Mutations in a minibinder against a HicB-like antitoxin domain

The binder covers an exposed β-strand edge of the target, together with a neighbouring helix and the surrounding loops. The target is the HicB-like antitoxin of toxin-antitoxin system domain-containing protein. All structures and binding outcomes here are computed predictions, not measurements.

Target sequence: MLYPIILEQVSDGYVVAVPDIDGCYSAGDTLQEAYNNVKQAIESHLELVVKDGGEIPQPTSIENHRNDPDLAEHHVFFGIVDVDLSHLMGKTEKINVTLPSHLIKRIDAYVSQHVEYKSRSGFLAKVAADRIFSV

Starting binder, 93 residues: GEEISLISLLFKAARRVIRNRGFSFIRRSEDYDLEVERINPDDPNKFEVILRDKDEIVIRIIVIDGSIIGVYIFPPKDESKREAIREAIKLLQ

Co-folded model of the target and the binder:
Amino acid sequence: MLYPIILEQVSDGYVVAVPDIDGCYSAGDTLQEAYNNVKQAIESHLELVVKDGGEIPQPTSIENHRNDPDLAEHHVFFGIVDVDLSHLMGKTEKINVTLPSHLIKRIDAYVSQHVEYKSRSGFLAKVAADRIFSV
Amino acid sequence: GEEISLISLLFKAARRVIRNRGFSFIRRSEDYDLEVERINPDDPNKFEVILRDKDEIVIRIIVIDGSIIGVYIFPPKDESKREAIREAIKLLQ
């Protein structure tokens, strides 16, 4: 998931805010360190949000945050961090579903040619997540 | 802004305590408890420093491999973020 970030220089480094995750901050002595740290900070925060039964905040466009008047008086850098949240989708559960038999055959044939899905269940999980979390 | 400056001071205060004293228990005031919890019981290198207003978490500091990675600040029901940050800085001193 691609989260916009805002980096602001302070006296001896950078502080990072994540506008779509309220209250989430990171820091670093350099831009590189701050960028790497915020990626880990987001992952760790969202692990706790999911553990507590909360929902993952959806990222919005960086364009929605660039016109914030509170940022106009500051030297800020805008960035985007890609956070892999696949491990936060929870533990797998076995469920029973009913699908048209021809669709099942088409899914299995498709998965056999696309290794990124690994299985029927992996395909269904990915497609459902993409549809549910698409903006 | 002023909030970013306070967050920078919070990072500095927490970094100093963790580095100079290692991993140690933390302090209490009349209104706040500051304590340490492991994020995962099986990983001693990943833990958090938590400020609570009674039973409600208001600040969470994430520490990985001895370094502060991030701070998460929850909106307190009855106080501003800035007050919570200032109390955390005080208790870390």

The binder's fifth strand pairs with the target backbone at Gly23, Tyr25 and Ser26, while its first helix lies across target Val10, Val15, Tyr25 and Ala27. Each round mutates the current lead, the best binder so far, and is judged against it.

Round 1. K12I, R60Y and Y72F alter three binder residues: Lys12 forms a salt bridge with target Asp12, Arg60 rests on target Leu48, and Tyr72 hydrogen-bonds to the target's Asp22 backbone while touching Gly23, Cys24 and His45. The result is a large predicted loss. The binder can no longer be placed reliably, so the loss cannot be traced to any one contact.

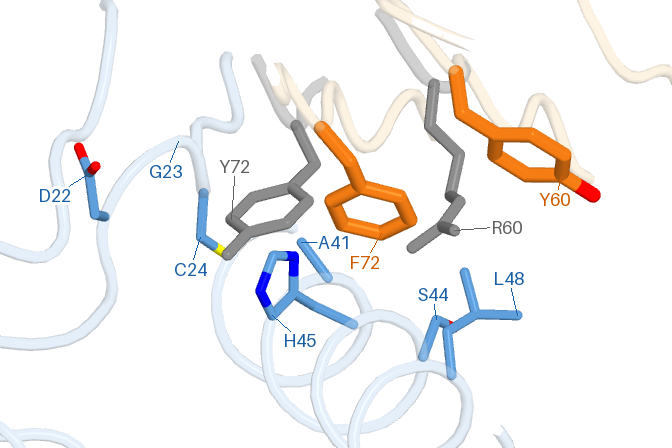
Y72F and R60Y near target Asp22, His45 and Leu48, with old side chains gray, new ones orange and target residues blue. Dashes in these pictures mark polar contacts in a single prediction; some don't hold up in repeat predictions, and the text doesn't count them.

Round 2. G1S, V71M and K81R come together. Binder Gly1 grazes target Glu8 and His74, Val71 pairs with the backbone of target Tyr25, and Lys81, in the second helix, forms a salt bridge with target Asp22. Predicted affinity rises, and this becomes the current lead. Ser1 makes backbone hydrogen bonds to Glu8 and His74, Met71 keeps the pairing, and Arg81 bonds to both Asp22 and Tyr25. Arginine's broad guanidinium group may help by reaching two partners, though no mutation is isolated.

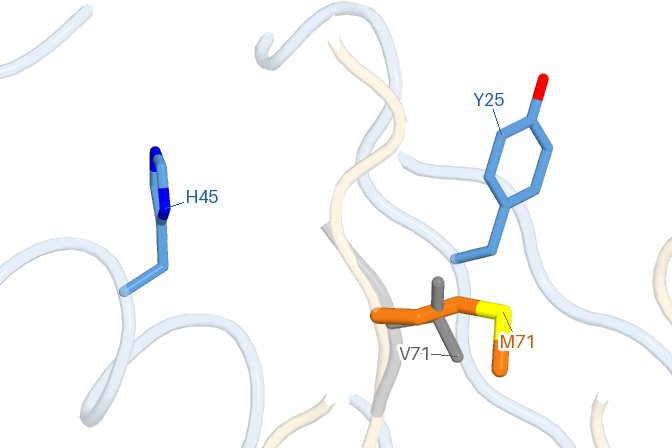
V71M beside target Tyr25 and His45.

Round 3. S1D replaces the serine bonded to target Glu8 and His74, and I62V shortens a fourth-strand residue that skims target Ser44. Predicted binding is essentially unchanged, and the lead stays. Asp1 only brushes His74, and Val62 remains marginal, suggesting that those terminal hydrogen bonds contribute little.

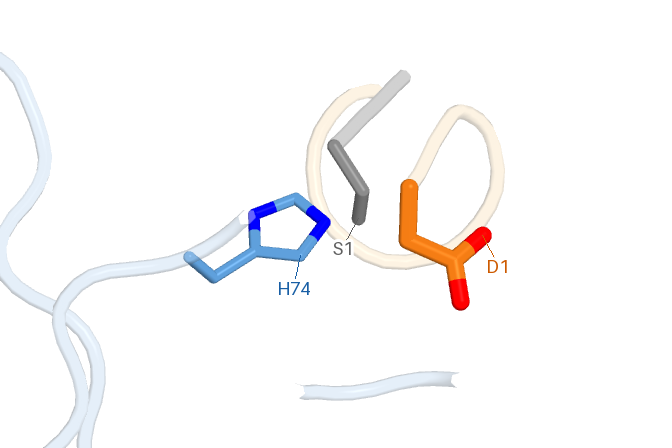
S1D beside target His74.

Round 4. K12N and R81L replace the salt-bridge partners of target Asp12 and Asp22, while I39Y changes a loop residue with no lasting contact. The set is predicted to weaken binding. Asn12 hydrogen-bonds to Asp12 and Tyr39 reaches target Ser44 and Glu47, but Leu81 merely grazes target Tyr25, which also loses its bond to binder Glu3. The lost charge pairs may outweigh the new contacts.

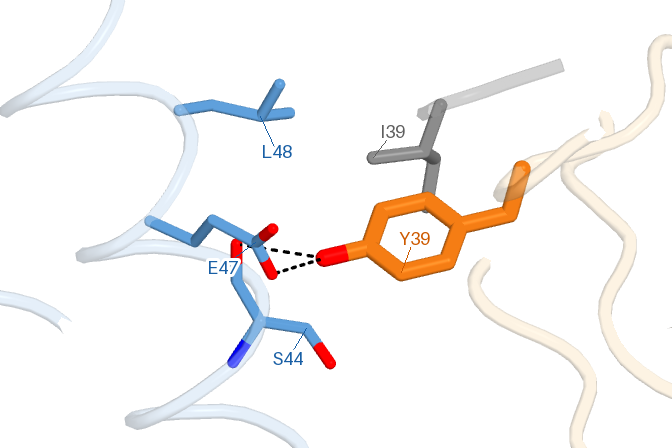
I39Y with target Ser44, Glu47 and Leu48.

Round 5. S8K lengthens a first-helix residue that sits against target Val10. Predicted affinity holds level, and the mutation is not kept. Lys8 touches target Val10 and Val15 and forms a salt bridge with target Glu8, but binder Lys12 loses its bridge to target Asp12. One charge pair appears to be traded for another.

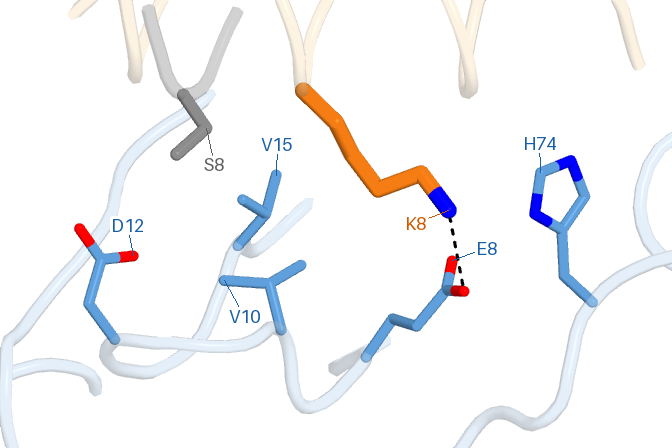
S8K among target Glu8, Val10, Asp12, Val15 and His74.

Round 6. S8K, next to target Val10, is combined with I39Y, at the loop position lacking a stable contact. The pair brings a predicted gain and is carried forward. Lys8 bridges to target Glu8 and hydrogen-bonds to target His74, and binder Ser1 meets target Asp70. Comparison with round 5 points to a role for Tyr39, yet it makes no persistent contact here, so its effect is unexplained.

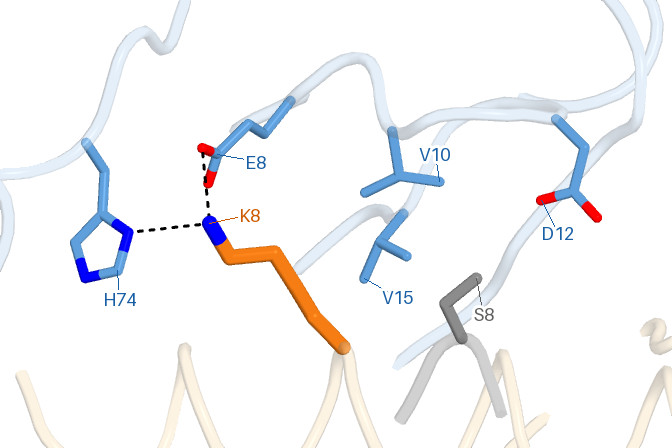
S8K with target Glu8, Val10, Asp12, Val15 and His74.

Round 7. I7L swaps the first-helix isoleucine lying against target Tyr25 for its isomer. Predicted affinity falls. Leu7 still touches Tyr25, so the contacts offer no explanation, although isoleucine's β-branched shape may fit the ring better.

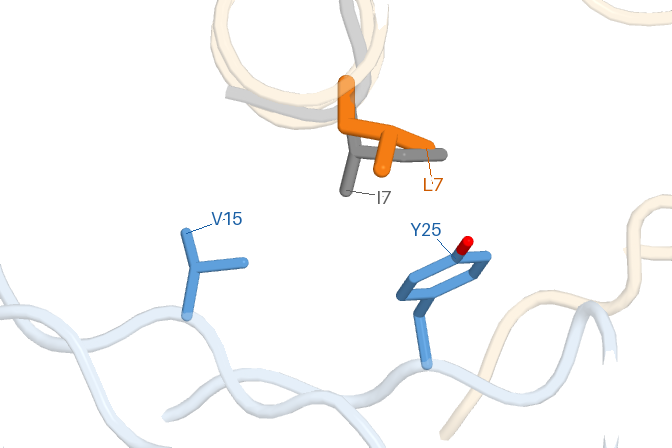
I7L beside target Val15 and Tyr25.

Round 8. I7M changes the same neighbour of target Tyr25, and I68L alters a fifth-strand residue in light contact with target Ala27 and Asn37. A predicted loss follows. Met7 stays on Tyr25, while Leu68 brushes only Asn37. This fits a preference for isoleucine at binder position 7, but I68L may share the blame.

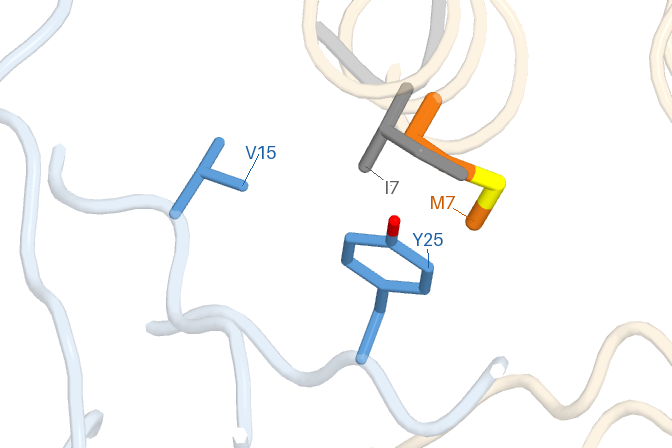
I7M beside target Val15 and Tyr25.

Round 9. I69F and M71N both fall in the pairing strand. Binder Ile69 makes a backbone hydrogen bond to target Ser26 and touches target Asn37 and Gln40, while Met71 pairs with and rests on target Tyr25. Predicted affinity falls sharply, and no dependable binding pose emerges. Phenylalanine may crowd the target helix, or polar asparagine, a poor strand former, may unsettle the pairing.

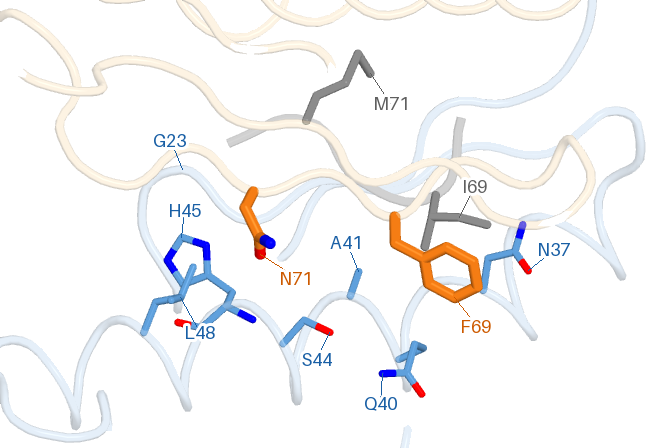
I69F and M71N with target residues including Asn37, Gln40, Ala41 and His45.

Round 10. M71Q changes the methionine on target Tyr25, and R81I replaces the arginine paired with target Asp22. Together they are predicted to weaken binding greatly. Gln71 retains the backbone pairing but not the packing, Ile81 has no stable contact, and the binder shifts, losing the bond from its Glu3 to Tyr25. As in round 4, removing the charge at position 81 is a plausible contributor.

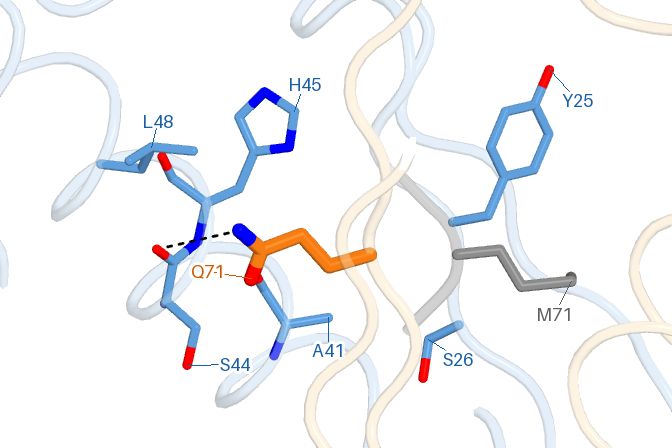
M71Q with target residues including Tyr25, Ser26 and His45.

Round 11. Y72K replaces a fifth-strand tyrosine that now touches target Cys24, Ala41 and His45 and bonds to the Ala41 backbone. There is no clear predicted change, and the lead stands. Lys72 hydrogen-bonds to the target's Asp22 backbone and lies along Gly23 and His45, so the aromatic ring seems dispensable.

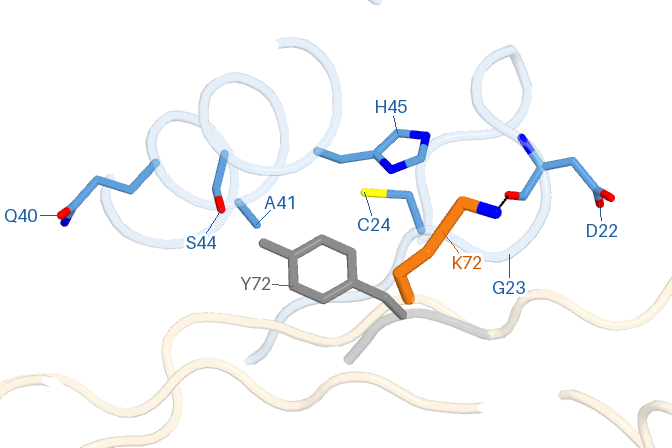
Y72K with target residues including Asp22, Gly23, Ala41 and His45.

Round 12. S5R, R15N and I50V are combined. Binder Ser5 skims target His74, Arg15 forms salt bridges with target Asp12 and Asp29, and Ile50, in the third strand, has no regular contact. The outcome is a predicted loss. None of the new residues holds on to the target, and the missing Arg15 bridges are the likeliest cause, though not isolated.

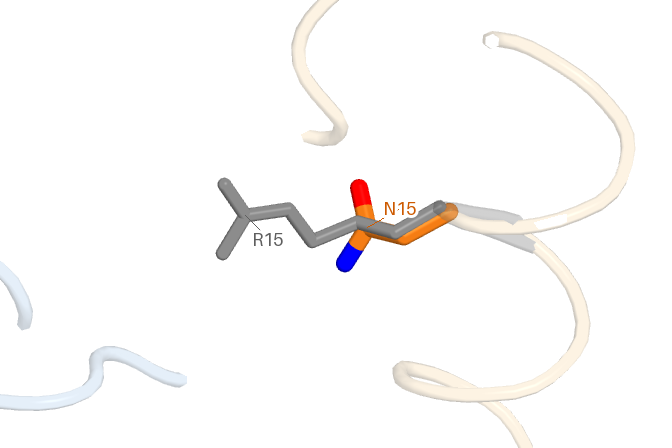
R15N, with the old binder laid onto the new pose and no target residue close enough to draw.

Round 13. K8H, F11I and I69M alter three contact residues. Binder Lys8 engages target Glu8, Val10 and His74, Phe11 covers target Val10, Val15 and Ala27, and Ile69 meets target Ser26, Asn37 and Gln40. Predicted affinity drops. His8 gives up the Glu8 bridge and bonds to target Asp12, Ile11 reaches only Val15, and Met69 trades Asn37 for Ala41. Reduced hydrophobic cover and the lost charge pair could both matter.

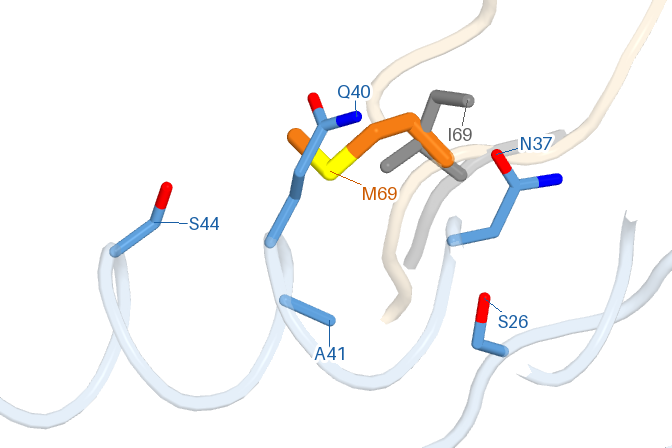
I69M with target Ser26, Asn37, Gln40, Ala41 and Ser44.

Round 14. Y72S puts a small polar residue in place of the ring lying against target Cys24, Ala41 and His45. It is predicted to strengthen binding and joins the current lead. Ser72 hydrogen-bonds to His45, binder Phe74 settles against the same histidine, and binder Arg60 bonds to the backbone of target Ser44. Serine probably lets its neighbours approach the target helix in a way that the longer tyrosine and lysine do not.

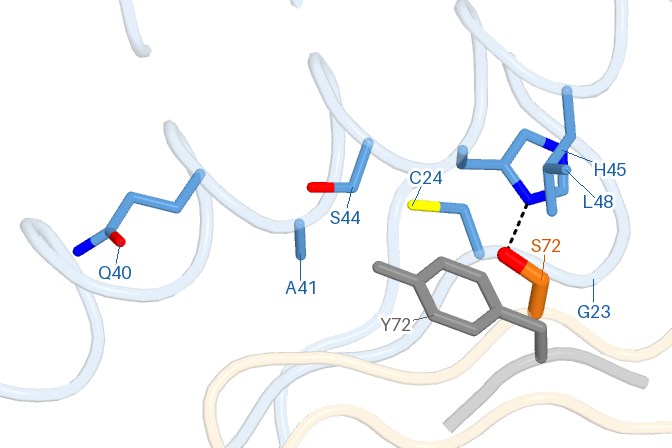
Y72S with target residues including Cys24, Ala41, Ser44 and His45.

Round 15. E3L, I69V and I85V are tested together. Binder Glu3 hydrogen-bonds to target Tyr25, Ile69 contacts target Ser26 and Gln40, and Ile85, in the second helix, has no lasting contact. The predicted loss is large. Val69 keeps both contacts and Val85 gains none, but Leu3 only grazes Tyr25. Its side chain cannot accept a hydrogen bond, which makes it the main suspect.

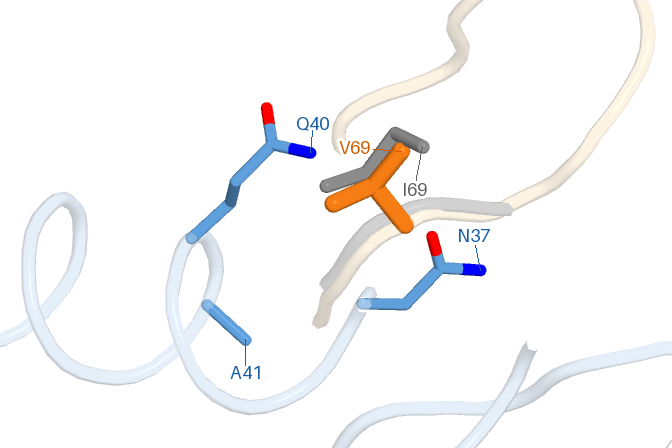
I69V with target Asn37, Gln40 and Ala41.

Round 16. I69V alone trims the residue contacting target Ser26 and Gln40. Predicted affinity is about the same, and the lead is retained. Val69 preserves both contacts and also touches target Asn37. A smaller β-branched residue seems adequate, which points to E3L or I85V in the previous round.

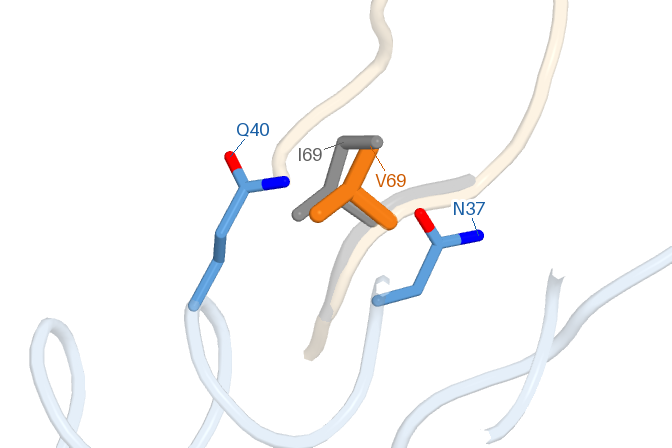
I69V beside target Asn37 and Gln40.

Round 17. R15N replaces the arginine bridged to target Asp29, and I62F enlarges the residue skimming target Ser44. The pair is predicted to weaken binding. Asn15 loses touch with the target, Phe62 adds nothing, and binder Met71 no longer packs against target Tyr25. A short neutral amide probably cannot stand in for arginine, although R15N is again accompanied by another change.

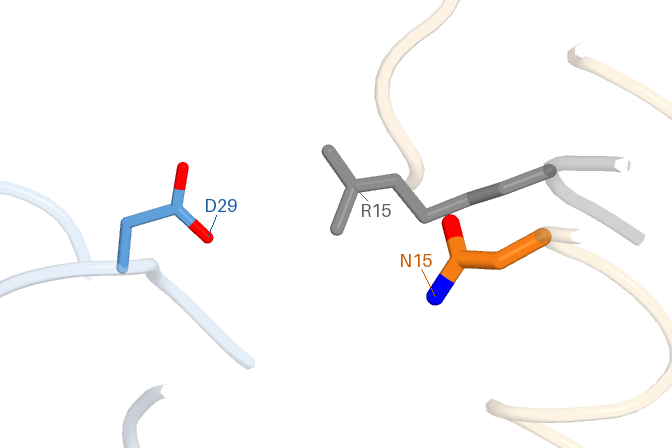
R15N with target Asp29.

Round 18. F11V shrinks the first-helix residue resting on target Ala27. Predicted affinity falls. Val11 makes no sustained contact, and a new one between binder Phe74 and target Val49 does not compensate. Valine is probably too short to span the gap, consistent with the reduced reach of isoleucine in round 13.

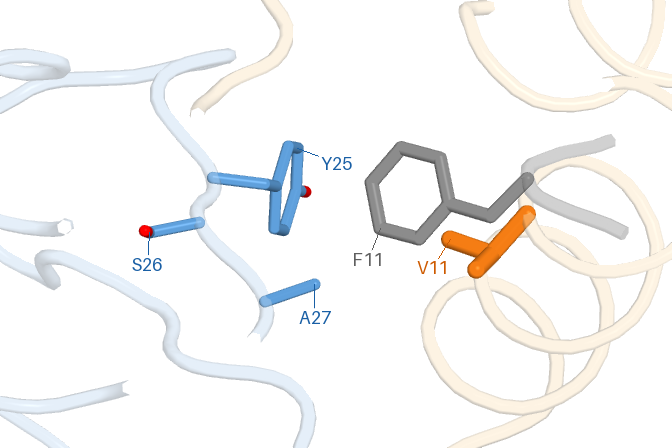
F11V with target Tyr25, Ser26 and Ala27.

Round 19. E3N exchanges the glutamate bonded to target Tyr25 for a shorter, neutral residue. A large predicted loss results. Asn3 scarcely reaches Tyr25, binder Ile69 loses its backbone bond to target Ser26, and binder Arg81 loses its bridge to target Asp22. Glutamate's length and charge appear to hold the wider interface in place, which would also account for round 15.

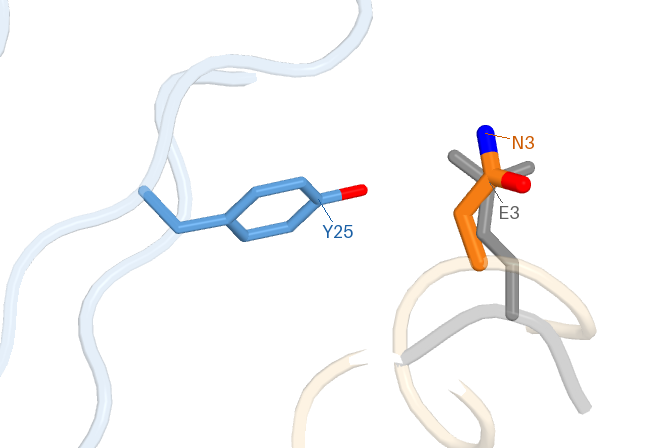
E3N near target Tyr25, with the old binder laid onto the new pose.

The best design is the lead from round 14, carrying G1S, S8K, I39Y, V71M, Y72S and K81R. It shows a large predicted gain over the start, and its interface is modelled with confidence.

Final binder: SEEISLIKLLFKAARRVIRNRGFSFIRRSEDYDLEVERYNPDDPNKFEVILRDKDEIVIRIIVIDGSIIGMSIFPPKDESRREAIREAIKLLQ

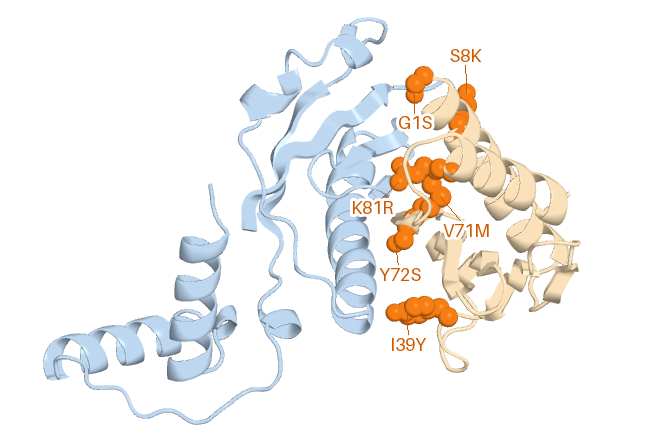
The final complex, with the target pale blue, the binder pale orange and side chains that differ from the start as orange spheres.

The predictions favor a binder whose residues 69, 71 and 73 bond along the target's exposed strand and whose side chains surround target Tyr25. Glutamate at binder position 3 hydrogen-bonds to that tyrosine, while isoleucines at 7 and 73 and methionine at 71 pack against it. Phenylalanine at 11 reaches target Ala27. Single mutations support binder Glu3, Ile7 and Phe11 most directly, along with a small hydrogen-bonding serine at 72, facing target His45.

At the rim, the predictions favor arginines at binder positions 15 and 81, opposite target Asp29 and Asp22, although that evidence comes from combined mutations. Lysine at 8 gives a predicted gain only alongside tyrosine at 39, and position 69 accepts isoleucine or valine. The changes to avoid are shortening or neutralising Glu3, reshaping Ile7 and shrinking Phe11, and, less certainly, removing either arginine, placing a polar amide at 71 or putting a bulky ring at 69.